The starting design is an antibody Fv modelled against HndB, a subunit of a bacterial NADP-reducing hydrogenase.

Target sequence: MGKIKSLEELMKIKENTLKNVKMREEGKRGRIIVAMGTCGIAAGAKDTLKAIVETLSELNIDDISVVQSGCMGLCEVEPTIKVELDGEVPVIYGHVTPENAKRIIKSHIVAGEQVGELIVKRGEE

Starting design: VH: QVQLVQSGAEVKKPGASVKVSCKASGYISKTDLIHWVRQAPGQGLEWMGYIIPGLGMTKYNEKFKGKATMTSDTSASTAYMELSSLRSDDTAVYYCARSRYFRRILDYWGQGTTVTVSS VL: DIVMTQSPSTLSASVGDRVTITCKASQSIYRFLAWYQQKPGKAPKLLISDASKLQSGVPSRFSGSGSGTEFTLTISSLQPDDFATYFCQQYYTTTLTFGQGTKLEIK

All structures and outcomes here are computed predictions, not experimental measurements. Binder residues are marked heavy or light, and unmarked residues belong to the target. Numbering is sequential along each chain.

The Fv sits over a hydrophobic patch around V110, which heavy T31, I52 and L55 all touch. In CDR-H3, heavy Y101 lies against I61, I109 and V110 and hydrogen bonds to D63. Heavy K59 forms a salt bridge with E113, and heavy R103 forms one with D86, while light F32 rests on G87. Each variant is compared with the parent sequence, meaning the best design so far.

## Variant 1

Is the heavy R104M variant a stronger binder?

Result: No, it is predicted to be far weaker. Heavy R104 in CDR-H3 only grazes A111 and G112, yet with methionine there the Fv cannot be placed reliably. Such faint contacts do not explain the drop, and the parent sequence stays.

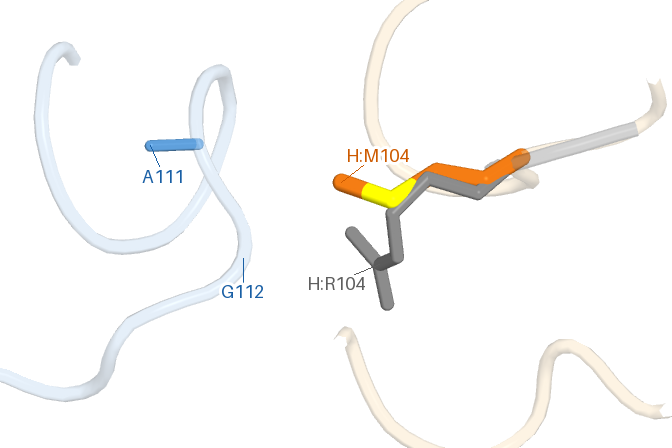
Heavy R104M is overlaid on the parent's pose near A111 and G112, with the old side chain gray, the new one orange and target residues blue. Each close-up shows one of several predicted models, with close polar atoms joined by dashes; a bond that most other predictions lack is treated as absent in the text.

## Variant 2

Does heavy F102H hurt binding?

Result: No, it is predicted to help. Phenylalanine lies against R29 and L85, with a backbone hydrogen bond to V110, and histidine keeps the R29 contact as the pose shifts. Heavy L55 now reaches K106, heavy M57 meets A111, and heavy R104 hydrogen bonds to the V110 backbone. Heavy R100 no longer sits near the like-charged R29, though light T94 leaves E113.

A smaller, polar ring may suit this charged edge, or the gain may come from the new pose. This variant becomes the parent sequence.

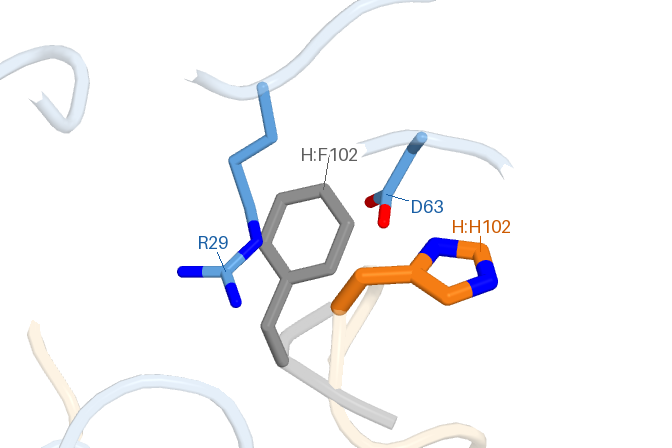
Heavy F102H is shown near R29 and D63, with the old binder overlaid on the new pose.

## Variant 3

Does heavy I105K + light Y30L outperform the parent sequence?

Result: Yes, it is expected to bind better. Heavy position 105 makes no lasting target contact before or after. Light Y30 has none either, whereas leucine brushes G87, and heavy R103 regains its salt bridge with D86. Neither mutation can be credited alone, and both are carried forward.

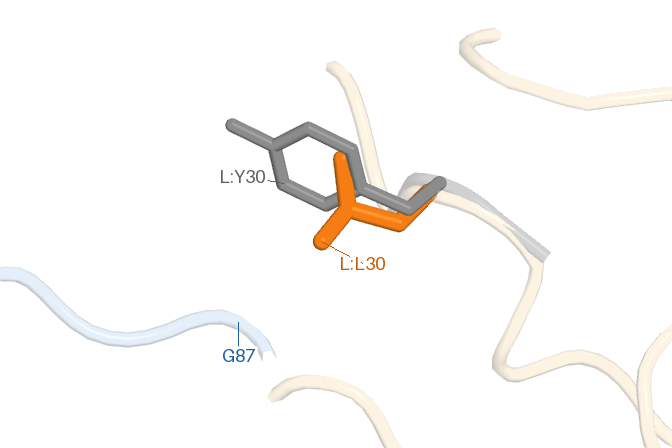
Light Y30L is shown near G87, with the old binder overlaid on the new pose.

## Variant 4

What is the expected outcome of heavy K30V + I52L?

Result: Binding is likely to be severely impaired. In the parent, heavy K30 forms a salt bridge with E58 and touches L59, while heavy I52 rests on A111. The variant has no dependable pose. Valine removes a charge and leucine moves a side-chain branch, so either could be responsible. Neither is kept.

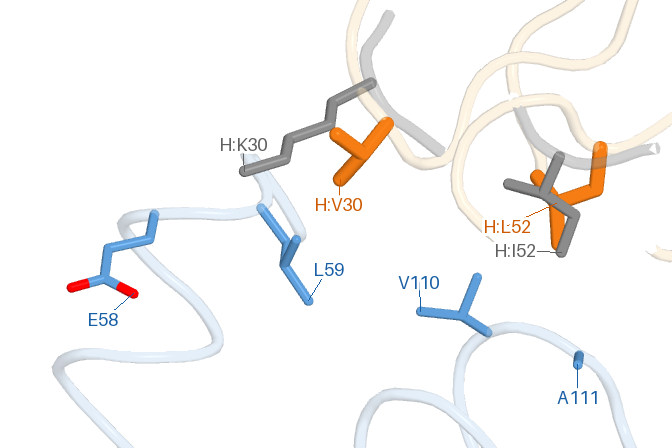
Heavy K30V + I52L is shown with E58, L59, V110 and A111.

## Variant 5

Does heavy Y101W compromise binding?

Result: Yes, predicted binding falls sharply. Tryptophan still covers I61, I109 and V110 and also lies against R29, D63 and I64, but tyrosine's hydrogen bond to D63 is gone. Elsewhere, light F32 meets G87 and heavy L55 leaves K106. Broader contact apparently cannot make up for tyrosine's hydroxyl or its fit, so the parent sequence stands.

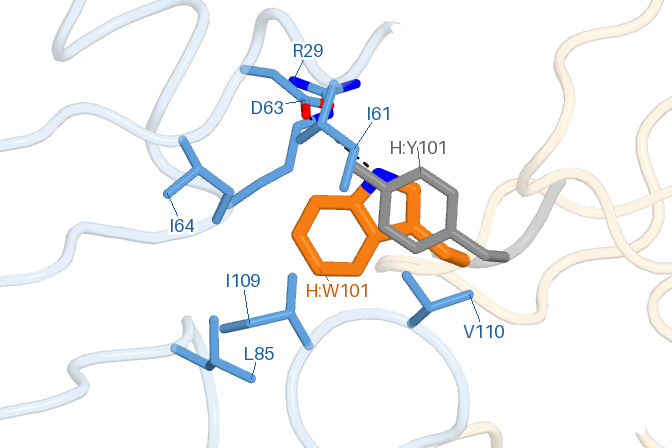
Heavy Y101W is shown among R29, I61, D63, I64, L85, I109 and V110.

## Variant 6

Is binding better after heavy Y50N + R104S, or not?

Result: Not better; it is predicted to be about the same. Heavy Y50 hydrogen bonds to the backbone of A111, and heavy R104 to that of V110 and A111. Neither shorter replacement holds a target contact.

Heavy H102 gains a backbone hydrogen bond with V110, and heavy T31 reaches I61. Heavy Y101 leaves I61 and I109 and takes over the packing against R29 from heavy H102. These rearrangements may offset the losses. The parent sequence is unchanged.

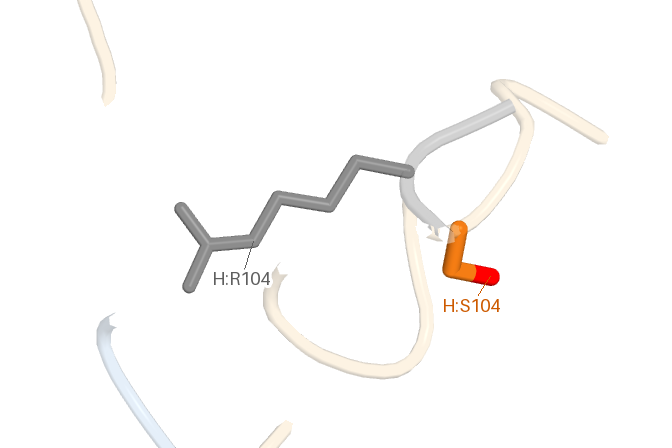
Heavy R104S is shown with the old binder overlaid on the new pose and no target residue near enough to draw.

## Variant 7

Is the heavy Y101L + light Y92N variant a stronger binder?

Result: No, it is modelled as much weaker, with no trustworthy placement. Leucine lacks both the ring that covers I61, I109 and V110 and the hydroxyl that bonds to D63. Light Y92 only skims G87, making the heavy mutation the likelier cause, although the pair does not isolate it. Both are dropped.

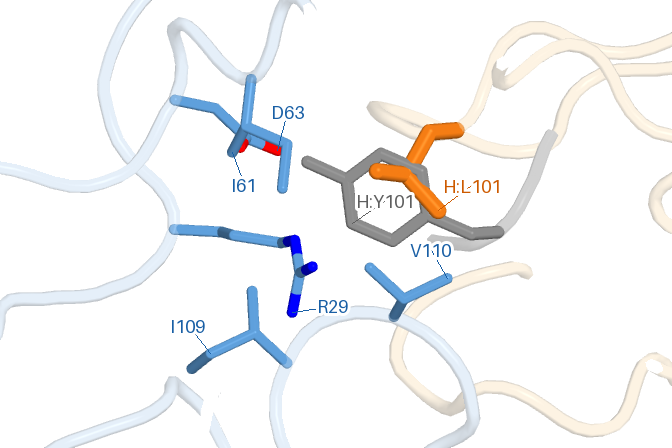
Heavy Y101L is shown with R29, I61, D63, I109 and V110.

## Variant 8

Does heavy H102R hurt binding?

Result: Yes, it hurts predicted binding. In the current parent, histidine lies against R29 and hydrogen bonds to both R29 and D63. Arginine touches both and forms a salt bridge with D63, but loses the hydrogen bond to R29. Placing a long, positive side chain beside another arginine may cost more than the salt bridge returns. Histidine stays.

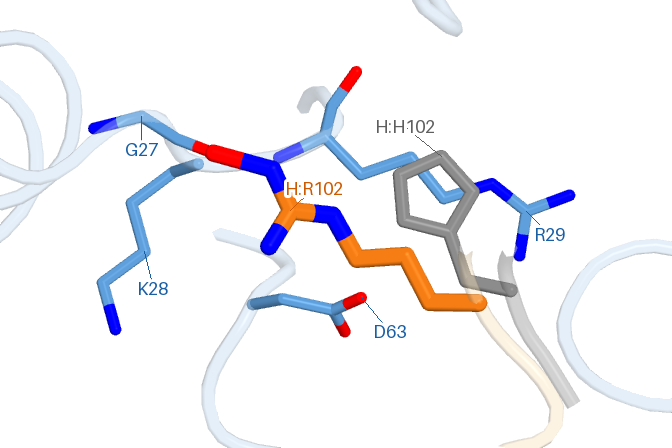
Heavy H102R is shown with G27, K28, R29 and D63.

## Variant 9

Does heavy I52V outperform the parent sequence?

Result: No, it is predicted to underperform by a wide margin. This CDR-H2 isoleucine rests on A111, whereas valine, one carbon smaller, only grazes V110. Looser packing may contribute, but the contacts alone do not account for so large a loss. Isoleucine is retained.

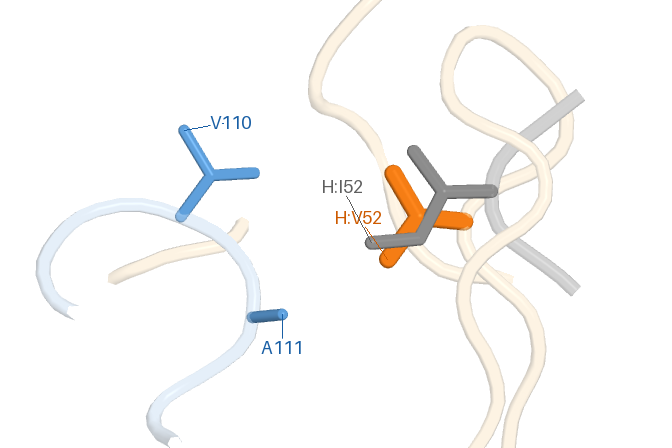
Heavy I52V is shown beside V110 and A111.

## Variant 10

What is the expected outcome of heavy R104M on the current parent sequence?

Result: Binding is likely improved. Methionine exchanges arginine's hydrogen bonds to the V110 and A111 backbone for nonpolar contact with A111, which heavy I52 and M57 now leave. Heavy T31 gains L59, and heavy Y101 settles against R29 and D63 while losing I109.

The same mutation is strongly unfavorable in variant 1. Its value therefore seems to depend on the mutations adopted since, perhaps because the shifted pose presents A111 to the methionine. This variant becomes the parent sequence.

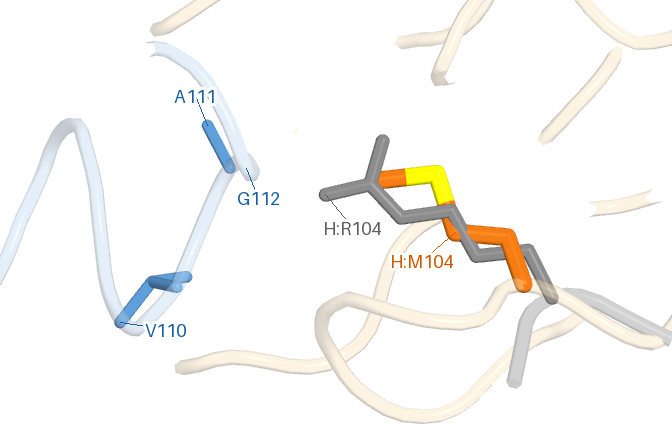
Heavy R104M is shown with V110, A111 and G112.

## Variant 11

Does light R31N + T94A compromise binding?

Result: Yes, computed binding suffers greatly, and no reliable pose emerges. Light R31 forms a salt bridge with D86, despite lying near the positive R24. Light T94 touches G112 and hydrogen bonds to E113. The pair removes a charge and a hydroxyl, each facing an acidic residue, and either loss could matter. The parent sequence stays.

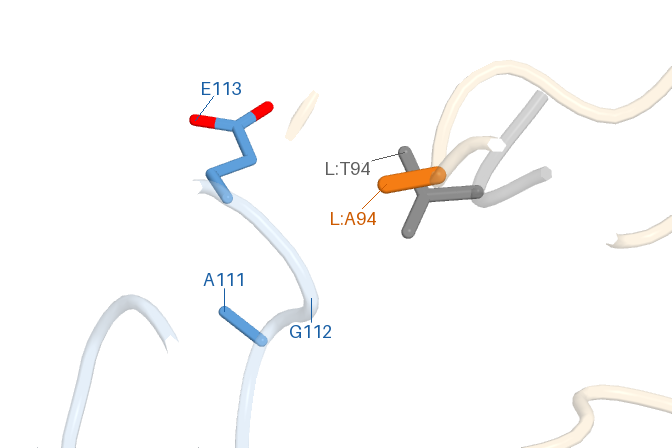
Light T94A is shown with A111, G112 and E113.

## Variant 12

Is binding better after heavy M57E, or not?

Result: Not better; it is predicted to be far worse. Heavy M57 lies against K106. Glutamate could in principle pair with that lysine, but the variant finds no convincing placement. Nonpolar packing may be what this spot needs, since partly burying a carboxylate is costly. Methionine is kept.

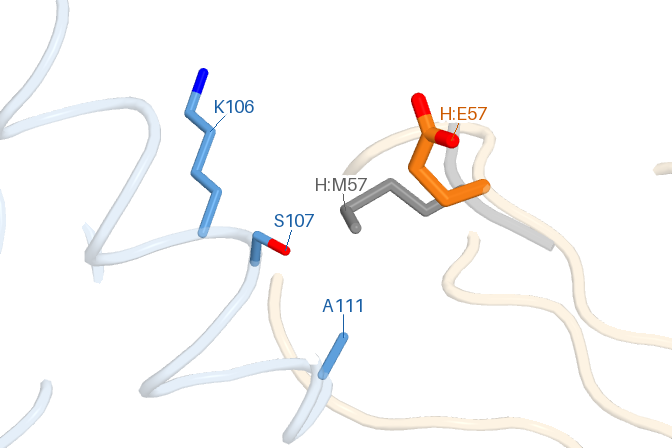
Heavy M57E is overlaid on the parent's pose near K106, S107 and A111.

## Variant 13

Is the heavy Y101K + H102L variant a stronger binder?

Result: No, it is expected to be far weaker, and its pose is uncertain. In the parent, heavy Y101 contacts R29, I61 and V110 and hydrogen bonds to D63. Heavy H102 touches G112 and bonds to R29 and, through its backbone, to V110. Replacing both rings probably disrupts the center of the interface, though their shares cannot be separated. Neither mutation is kept.

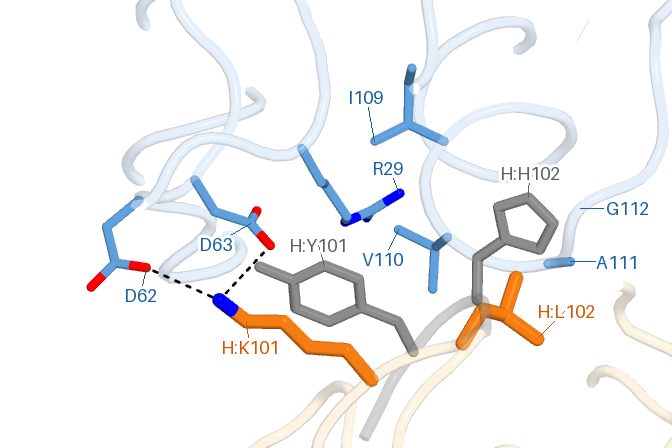
Heavy Y101K + H102L is shown with R29, D62, D63 and I109 through G112.

## Variant 14

Does heavy M104K hurt binding?

Result: Yes, modelled binding is weaker. Methionine sits against A111, while lysine only brushes V110 and A111. Heavy H102 loses its hydrogen bonds to R29 and V110, and heavy T31 leaves L59. Some contacts return (heavy I52 with A111, heavy Y101 with I109, and the salt bridge from heavy R103 to D86), but apparently do not compensate. An uncharged side chain seems to suit this pose, and methionine stays.

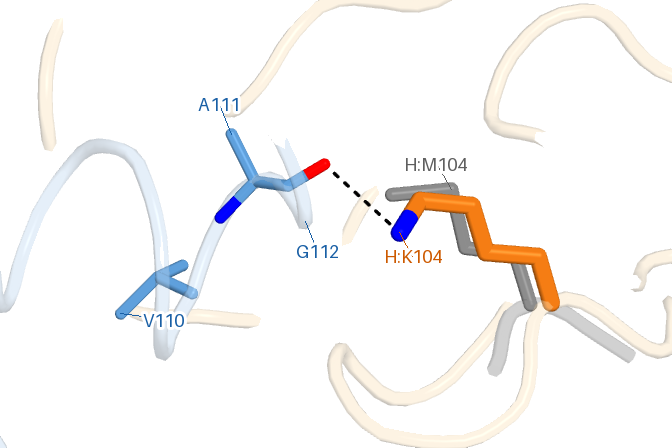
Heavy M104K is shown with V110, A111 and G112.

## What the predictions favor

The best design is variant 10, which carries heavy F102H + R104M + I105K and light Y30L. It has a confidently modelled interface and is predicted to bind far better than the starting design.

Final design: VH: QVQLVQSGAEVKKPGASVKVSCKASGYISKTDLIHWVRQAPGQGLEWMGYIIPGLGMTKYNEKFKGKATMTSDTSASTAYMELSSLRSDDTAVYYCARSRYHRMKLDYWGQGTTVTVSS VL: DIVMTQSPSTLSASVGDRVTITCKASQSILRFLAWYQQKPGKAPKLLISDASKLQSGVPSRFSGSGSGTEFTLTISSLQPDDFATYFCQQYYTTTLTFGQGTKLEIK

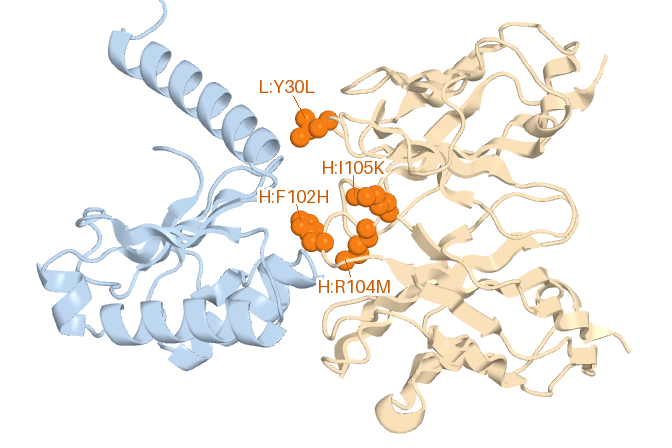
The whole final complex is shown with the target pale blue, the binder pale orange and side chains that differ from the start as orange spheres.

The predictions favor an interface centered on CDR-H3. Tyrosine at heavy 101 covers I61 and V110 while bonding to D63, and compact, polar histidine at heavy 102 engages R29. Methionine at heavy 104 rests on A111, but is favored only in the background containing the other three mutations.

Around this center, the predictions favor keeping isoleucine at heavy 52 and nonpolar methionine at heavy 57. They also support polar partners for the acidic rim, including light R31 for D86 and light T94 for E113, along with lysine at heavy 30, although that evidence comes from paired mutations. They disfavor tryptophan at heavy 101, arginine at heavy 102, lysine at heavy 104, the shorter valine at heavy 52 and a negative charge at heavy 57.